Student: The target is a group II intron maturase-specific domain-containing protein from Pasteuria penetrans: MGFVPAISQKSKSKIARQVGKLGIPSRVGIDLEEIANLLHAKLMGWLTYYGAFYPSAIRSFLRDHIDQVLARWATKKYKKLNNWKKALRWVRYIRGKYRRLFVHWHLNRTRS

The starting binder is an antibody Fv: VH: QVQLQQPGSELVRPGASVKLSCKASGYSLSYVYIHWVKQRPGQGLEWIGNIYYYRGNTNYNEKFKRKATLTVDTSSNTAYMELSSLTSEDSAVYFCTVLGFKYWGQGTSVTVSS VL: DVVMTQTPLSLPVSLGDQASISCRSSQSLLDFDGENKLHWYLQKPGQSPKLLIYKVSNRASGVPDRFSGSGSGTDFTLKISRVEAEDLGVYFCSQHDFYTATFGGGTKLEIK

The predicted pose of the binder on its target:
């Protein structure tokens, strides 16, 4: 039995390529708020476009992908975050602390 | 380069309101937290609050929650703070600042006098 | 809330003296990324605060090397090795990220 398809792998790859063009991991001279600025319009566009039919799938993908990009940036920016596990824990920490900083961390919040 | 322009001074009467402006150039206010900071003469700096354009996201220091109202107009790239029910305790310089308190406006000196 | 306490409140000096300013926080400023989020500003008369030192010991662009910062956790120090006339003004410590801030009460550096 098949299921209704989630967001396609082609679409995920296109999103990943567009994020990659921003070169975020090498931008160690800018701060986290500036990264959020770079991503804001793209995140809004993807959440709006794919969220019409794939709200949980697009949100999960962006959380996984963007947060890994942030972790990679953190490993290059912060001496104490010098391995992948520490960087991922840091991303979970900042996501909890700054939930409204990136739209993909809060956009699908209901009014409940 | 980021520049924040504020009017130099405002003279207001007790009990009135004043709306202070902070016009940015070299950076869009749509995608940053804009902070406001109070400084009374001879005193330290007090963080009032911030605003992020999207969804009217505001955060206030509890001390200023009933005093200040923050807005932003992205079409003019200008942030505003309205101070209400002014008293002599509100006589101060008010700064706007962005990007982690790195760039500051010149400040607006508000004088509340009878 | 984090309380920031500066000492002294006033620091009279002769030109050429060393100056030392203390800042203490009510809780550790060490963040998950291994950075202490403690910063120093100088406010000259009639001017806005200017960033001097960020994250304890990093001099902002254009700041002379006679300024140095040190400390960790809850105790931090700003030192000026040889005070010059342009160094006069009020020094503030601050704890902040991009999201909230608290400031110390200030230290006025003045000629005795």
């Amino acid at each position: 039995m098949g299921f209704v398809p989630a967001i396609s792998q082609k679409s995920k790859s296109k999103i990943a390529r567009q994020v990659g063009k921003l070169g975020i991991p090498s931008r160690v001279g800018i701060d986290l708020e500036e990264i959020a600025n770079l991503l804001h319009a793209k995140l809004m566009g993807w959440l709006t476009y794919y969220g019409a039919f794939y709200p949980s799938a697009i949100r999960s993908f962006l959380r996984d992908h963007i947060d890994q990009v942030l972790a990679r940036w953190a490993t290059k920016k912060y001496k104490k975050l010098n391995n992948w596990k520490k960087a991922l824990r840091w991303v979970r920490y900042i996501r909890g602390k700054y939930r409204r900083l990136f739209v993909h961390w809060h956009l699908n919040r209901t009014r409940s | 380069q980021v520049q924040l322009q504020q009017p130099g001074s405002e003279l207001v009467r007790p009990g009135a309101s004043v709306k202070l402006s902070c016009k940015a150039s070299g950076y869009s206010l749509s995608y940053v937290y804009i902070h406001w900071v109070k400084q009374r003469p001879g005193q330290g700096l007090e963080w009032i609050g911030n605003i992020y354009y999207y969804r009217g996201n505001t955060n206030y220091n509890e001390k200023f929650k009933r005093k200040a109202t923050l807005t932003v107009d992205t079409s003019s790239n200008t942030a505003y703070m309205e101070l209400s029910s002014l008293t002599s305790e509100d006589s101060a310089v008010y700064f706007c600042t962005v990007l982690g308190f790195k760039y500051w406006g010149q400040g607006t000196s508000v004088t509340v006098s009878s | 809330d984090v309380v920031m306490t500066q000492t002294p409140l006033s620091l009279p000096v002769s030109l050429g003296d060393q100056a030392s300013i203390s800042c203490r926080s009510s809780q550790s400023l060490l963040d998950f990324d291994g950075e202490n989020k403690l910063h120093w500003y100088l406010q000259k008369p009639g001017q806005s605060p200017k960033l001097l030192i960020y994250k304890v010991s990093n001099r902002a662009s254009g700041v002379p090397d006679r300024f140095s910062g040190s400390g960790s956790g809850t105790d931090f120090t700003l030192k000026i090795s040889r005070v010059e006339a342009e160094d006069l003004g009020v020094y503030f410590c601050s704890q902040h990220d991009f999201y909230t801030a608290t400031f110390g009460g200030g230290t006025k550096l003045e000629i005795k």

Where do they meet?

Tutor: The heavy chain lies along the target's helical stretch around E33, N37 and H40 and reaches loop residue R100. The light chain covers Y78, L81, the helix bearing W90, Y93 and K97, and nearby Y98 and L101. Binder residues take the prefix H: or L:, target residues take none, and numbering runs sequentially along each chain. All structures and binding changes here are computed, with nothing measured experimentally.

Student: What does H:Y31F+H:V32G do? The tyrosine rests against N37 and H40, the valine against E33.

Tutor: Predicted affinity falls, and no reliable pose emerges. Losing a hydroxyl or loosening CDR-H1 with glycine could be responsible. The starting design remains the current lead.

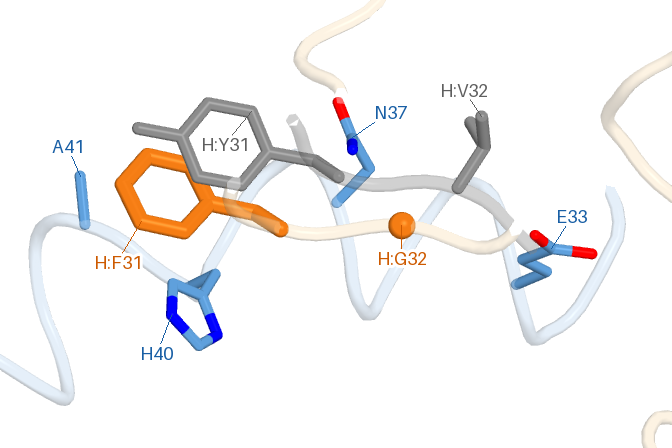
H:Y31F+H:V32G near E33, N37 and H40, with old side chains gray, new ones orange and target residues blue. Dashes in these pictures mark polar contacts in a single prediction; the text follows the consensus of the predictions, so the two can differ.

Student: And H:N57E+L:F98P? The asparagine touches R100, while the phenylalanine contacts E33, Y98 and L101.

Tutor: Predicted affinity falls sharply, with the pose uncertain. Proline removes a broad ring and constrains CDR-L3, a plausible cause, though the two effects cannot be separated.

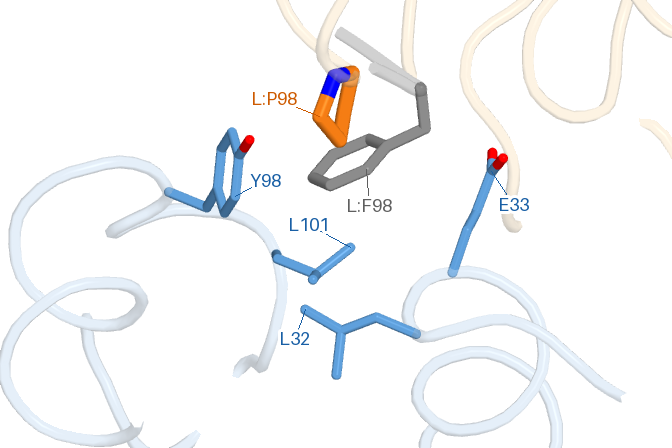
L:F98P near E33, Y98 and L101, overlaid on the earlier pose.

Student: In H:L99Y+L:Y99D, the leucine only grazes E33 and E34, and the tyrosine leans on Y98. What happens?

Tutor: There is a fall in predicted affinity and no dependable pose. Aspartate may be a poor partner for Y98's ring, or the new tyrosine may crowd CDR-H3.

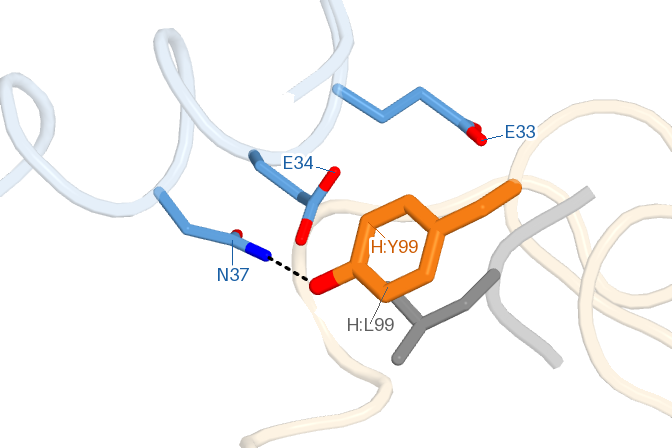
H:L99Y near E33, E34 and N37.

Student: What about L:F32W+L:F98P? L:F32 lies against R89, W90 and Y93, and L:F98 against E33, Y98 and L101.

Tutor: Predicted affinity falls a long way, and the binder cannot be placed with confidence. Tryptophan might be too bulky, but the proline could explain this alone.

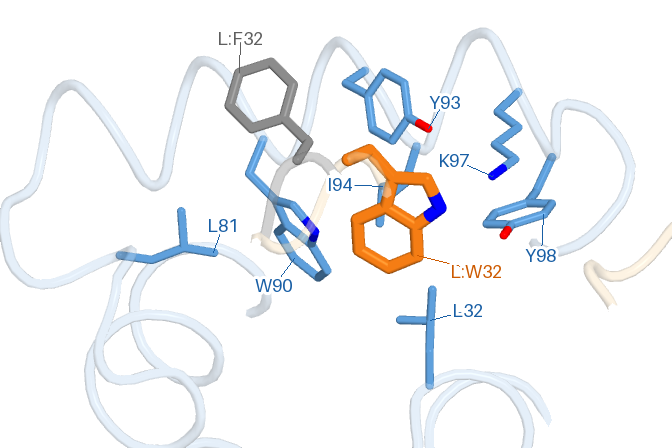
L:F32W near W90, Y93 and I94, overlaid on the earlier pose.

Student: Suppose those same rings become L:F32R+L:F98P?

Tutor: Again predicted affinity falls steeply, without a trustworthy pose. Arginine could be repelled by R89, but the recurring proline is the common suspect.

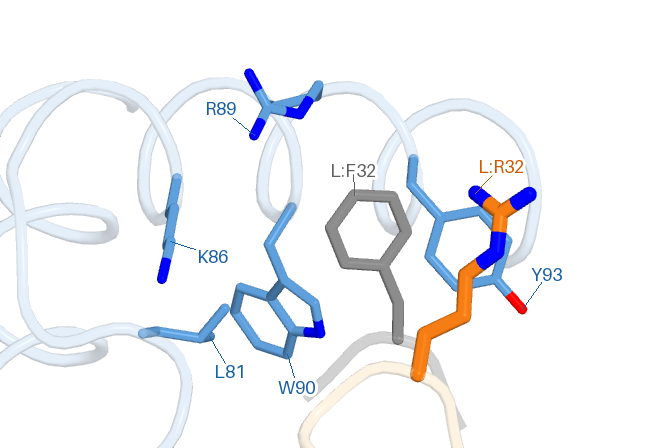
L:F32R near K86, R89, W90 and Y93.

Student: H:Y31S+H:Y54S replaces one ring on N37 and H40, and another on H40, M44 and L107. How does it fare?

Tutor: Predicted affinity falls, and the placement is unclear. Serines keep the hydroxyls but probably cover too little of the surface around H40.

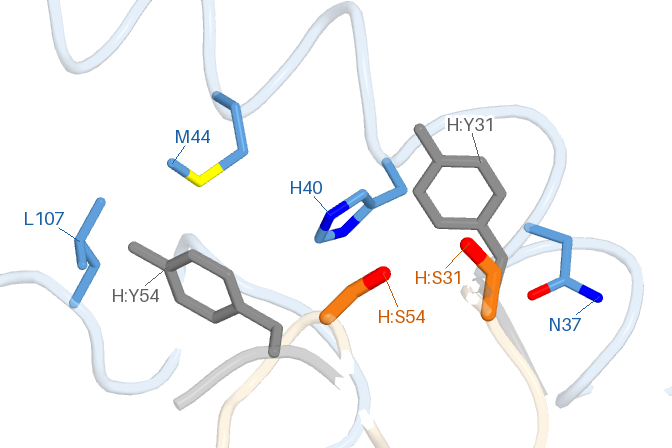
H:Y31S+H:Y54S near N37, H40, M44 and L107.

Student: And H:L99M+L:Y99F, changing the leucine at the edge of E33 and E34 and the tyrosine on Y98?

Tutor: The fall in predicted affinity is large. Both mutations are chemically mild, and with no reliable pose the contacts offer no explanation.

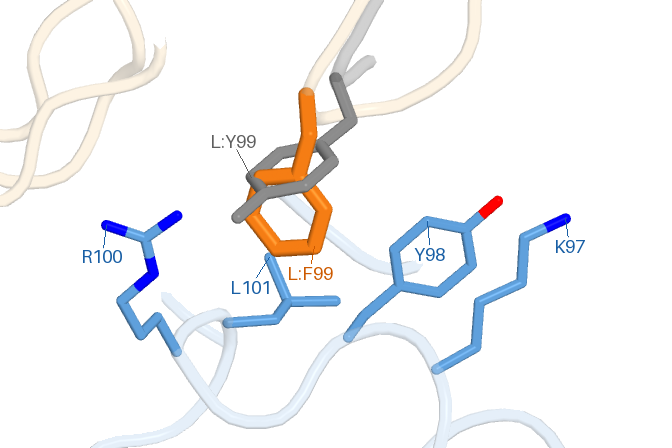
L:Y99F near K97, Y98, R100 and L101.

Student: What of H:R55V+L:G34L? The arginine has no consistent target contact, and the glycine just brushes K80.

Tutor: Predicted affinity rises, making this the current lead. H:V55 touches R100, and L:L34 nestles against Y78, L81 and W90. H:Y52 also gains contact with L101, although L:D97 loses its hydrogen bond to Y98. Leucine probably fills a hydrophobic patch that glycine leaves bare, while valine removes a positive charge near R100. Either could help.

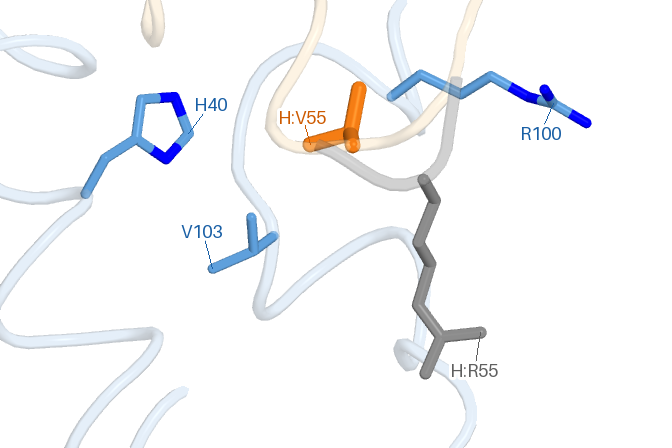
H:R55V near H40, R100 and V103, with the old binder overlaid on the new pose.

Student: From that lead, what about H:Y52R+L:D97N? The tyrosine touches H40 and L101, hydrogen bonding to H40 and the L101 backbone. The aspartate sits against Y98.

Tutor: Predicted affinity falls. H:R52 keeps the backbone bond and H40 contact, and L:N97 still touches Y98. However, the pose shifts and CDR-H1 loses packing on E33 and N37, which may account for the cost.

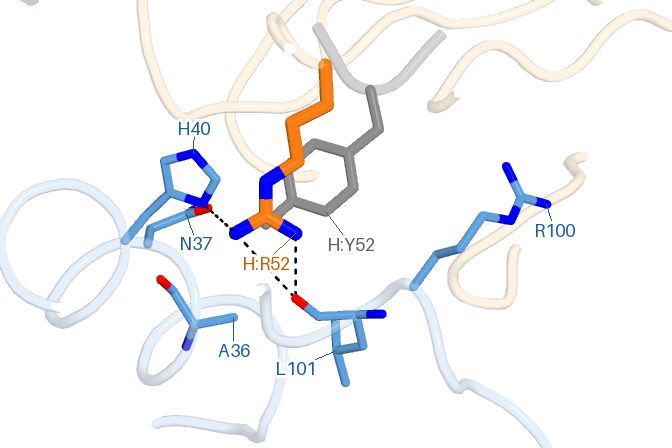
H:Y52R near H40, R100 and L101.

Student: L:D97Y+L:Y99F alters two residues that both contact Y98. What follows?

Tutor: Predicted affinity falls heavily, leaving no convincing pose. An extra ring may crowd CDR-L3, though L:Y99F now features in two large falls.

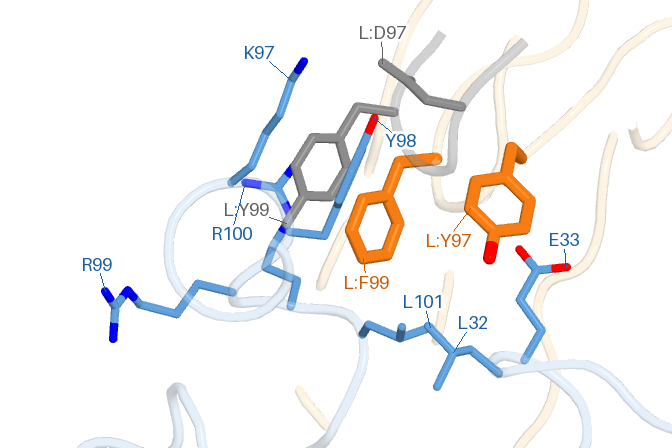
L:D97Y+L:Y99F near K97, Y98 and R100.

Student: And H:Y52R+H:N57E, replacing the tyrosine on H40 and L101 and the asparagine beside R100?

Tutor: Predicted affinity rises, and this mutant becomes the current lead. H:R52 gives up H40 but touches L101 and hydrogen bonds to the backbone of both R100 and L101. H:E57 forms a salt bridge with R100, while H:V55 loses contact with it. The pair seems to suit this loop, offering donors for its backbone and an acid for its arginine. Each mutation appeared earlier in a less favorable mutant, so partners and background matter.

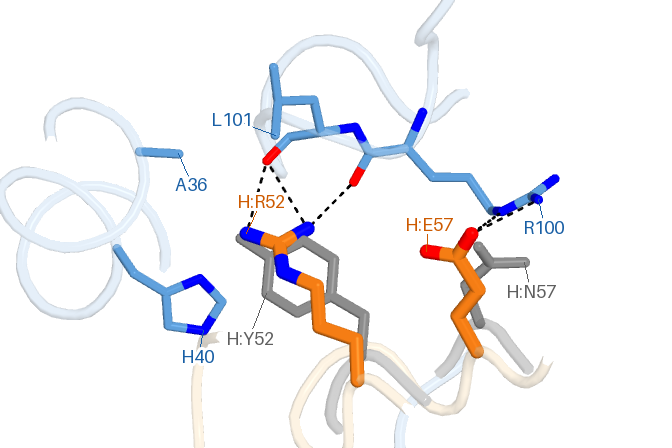
H:Y52R+H:N57E near H40, R100 and L101.

Student: What does H:Y31F+H:Y33N do to that lead? H:Y31 lies on N37 and H40, and H:Y33 bonds to E33 through its own backbone.

Tutor: It brings a steep fall in predicted affinity. H:N33 hydrogen bonds to E33, but the pose moves, H:F31 scarcely reaches N37, and H:Y27 loses its bond to N37. One or both tyrosines may help seat the loop.

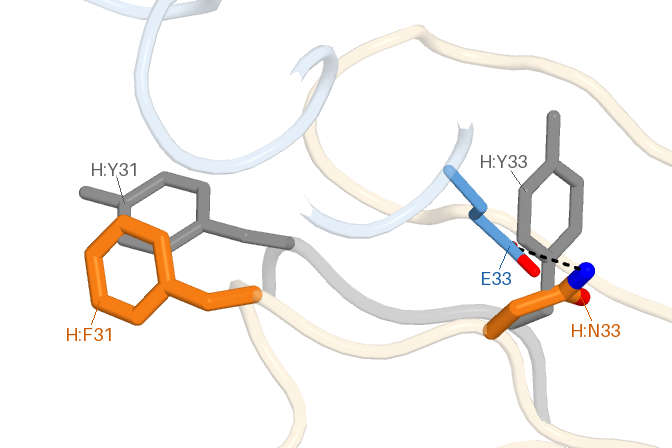
H:Y31F+H:Y33N near E33, with the old binder overlaid on the new pose.

Student: How about H:Y27N+L:L34W? The tyrosine hydrogen bonds to N37, and the leucine contacts Y78, L81 and W90.

Tutor: Predicted affinity falls. H:N27 makes no lasting contact. L:W34 keeps the leucine's partners and adds K80, but L:D31 loses its hold on Y93 and H:Y33 its bond to E33. The larger ring may displace its neighbors, though the shortened H:27 could also contribute.

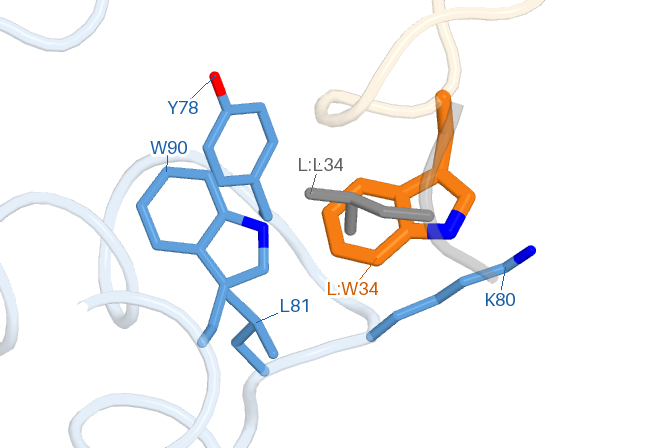
L:L34W near Y78, K80, L81 and W90.

Student: In H:V32G+L:F98I, the valine is now only just in reach of E33 and N37, and the phenylalanine spans E33, Y98 and L101. What is the result?

Tutor: A fall in predicted affinity. L:I98 retains Y98 and L101 but misses E33, and CDR-H1 loses hydrogen bonds to E33 and N37. Shorter reach or a floppier loop could each weaken the grip on that helix.

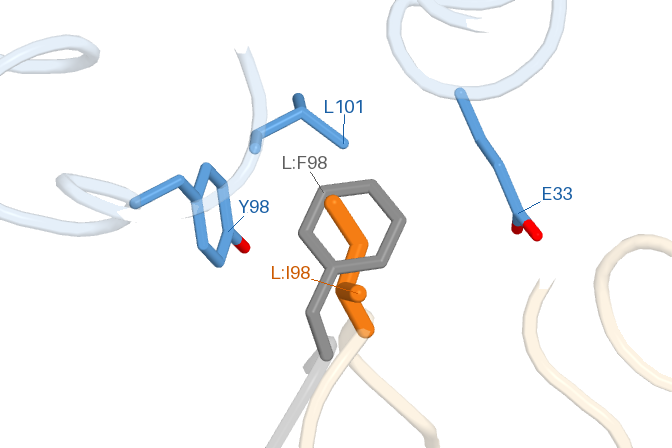
L:F98I near E33, Y98 and L101.

Student: And H:Y31G+L:L34E, removing the ring on N37 and H40 and the leucine on Y78, L81 and W90?

Tutor: Predicted affinity is essentially unchanged, so the lead stays. H:G31 hardly touches the target, while L:E34 meets K80 and forms a salt bridge with K86. H:L99 gains packing on E33 and E34, but L:D31 loses its bridge to K97. Gains and losses may cancel, suggesting that position L:34 can exploit the nearby lysines too.

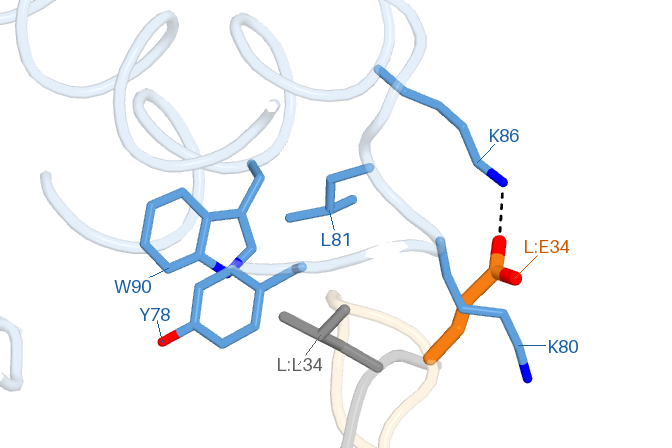
L:L34E near K80, L81, K86 and W90.

Student: L:F98R+L:Y99I swaps the ring on E33, Y98 and L101 and its neighbor on Y98. What happens?

Tutor: Predicted affinity holds about level, and the lead is retained. The pose shifts, with L:R98 lying along L32, Y98 and L101 and forming a salt bridge with E33. L:I99 still touches Y98. Arginine's long chain apparently substitutes for the ring, and neither aromatic residue seems indispensable in this pairing.

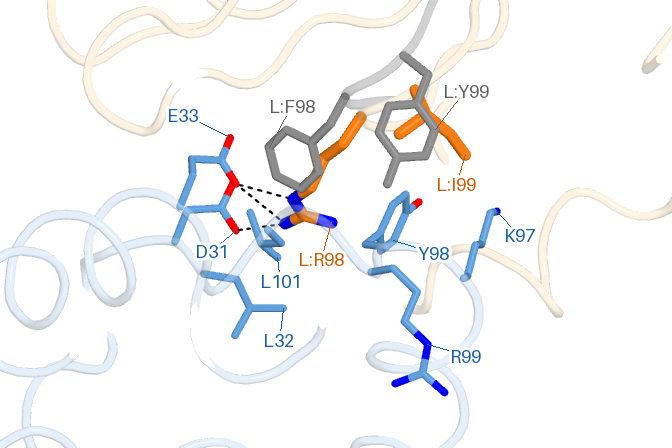
L:F98R+L:Y99I near L32, E33, Y98 and L101.

Student: What about L:F32P+L:F98P, replacing the rings on R89, W90 and Y93 and on E33, Y98 and L101?

Tutor: Predicted affinity falls markedly. L:P32 keeps only Y93, L:P98 no longer reaches E33, and hydrogen bonds from L:D31 to Y93 and from H:Y33 to E33 disappear. The prolines likely shrink the contact surface and distort their loops.

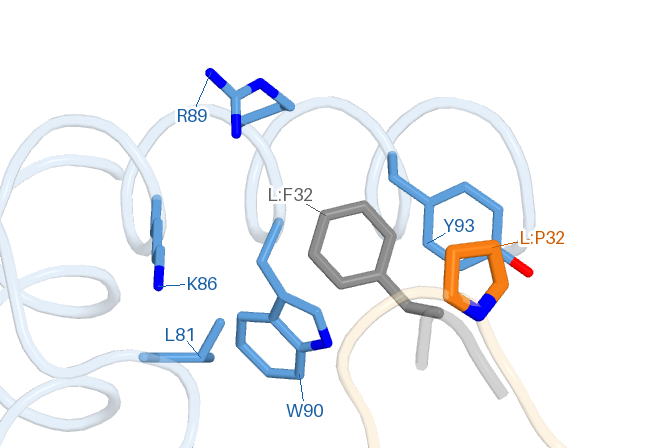
L:F32P near R89, W90 and Y93.

Student: And H:Y53F+H:K102R, where neither original residue holds a stable contact with the target?

Tutor: Predicted affinity rises sharply, giving a new lead. H:F53 still has no steady contact, but H:R102 forms salt bridges with D31 and E34. H:V32 settles against E33 and N37, and H:Y31's backbone bonds to N37 as H:Y27's bond is lost. Arginine's broad charged tip probably spans the two acids better than lysine's, although an indirect effect of H:Y53F cannot be excluded.

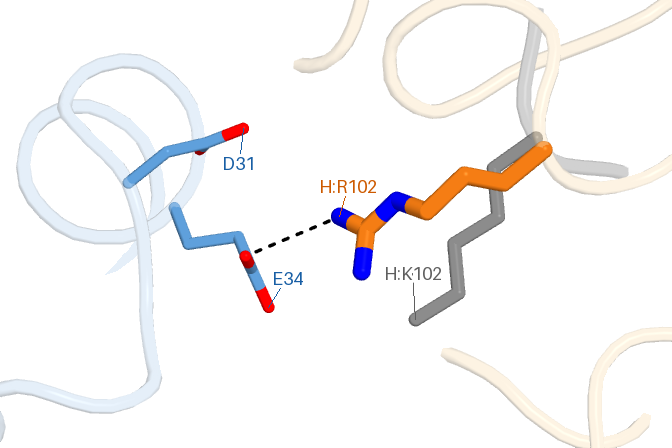
H:K102R near D31 and E34.

Student: Which design is best overall?

Tutor: That one, with a confidently modelled interface and predicted affinity far above the start. It carries H:Y52R+H:Y53F+H:R55V+H:N57E+H:K102R+L:G34L: VH: QVQLQQPGSELVRPGASVKLSCKASGYSLSYVYIHWVKQRPGQGLEWIGNIRFYVGETNYNEKFKRKATLTVDTSSNTAYMELSSLTSEDSAVYFCTVLGFRYWGQGTSVTVSS VL: DVVMTQTPLSLPVSLGDQASISCRSSQSLLDFDLENKLHWYLQKPGQSPKLLIYKVSNRASGVPDRFSGSGSGTDFTLKISRVEAEDLGVYFCSQHDFYTATFGGGTKLEIK

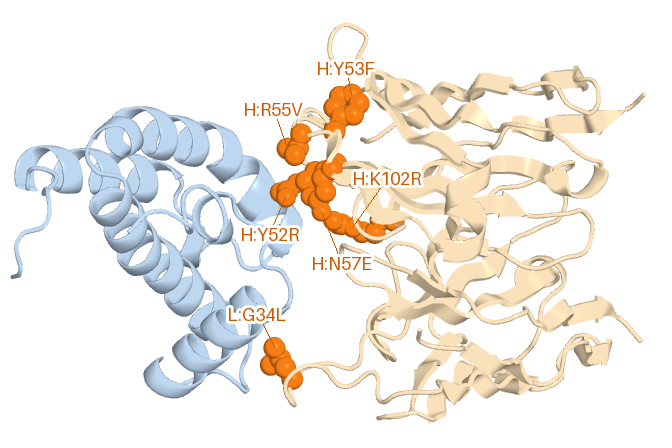
The final complex, with the target pale blue, the binder pale orange and side chains that differ from the start as orange spheres.

Student: So what does this target want from a binder?

Tutor: The predictions favor matching charges locally: arginine at H:102 for D31 and E34, glutamate at H:57 for R100, and aspartate at L:31 for K97. Arginine at H:52 suits the backbone of R100 and L101 when paired with that glutamate. Along E33, N37 and H40, they favor keeping tyrosine, valine and tyrosine at H:31 to H:33, which supply packing and backbone hydrogen bonds.

On the light chain, they favor phenylalanine at L:32 against W90 and Y93, and leucine at L:34 against Y78, L81 and W90, with glutamate a possible alternative there. L:98 appears to need a side chain that reaches E33 while covering Y98 and L101, such as phenylalanine or perhaps arginine, and tyrosine at L:99 serves Y98 and R100.

They disfavor proline at L:98 most consistently, along with mutants containing L:Y99F, H:V32G or H:Y31F. Because every mutation came with a partner, these preferences for single positions remain inferences.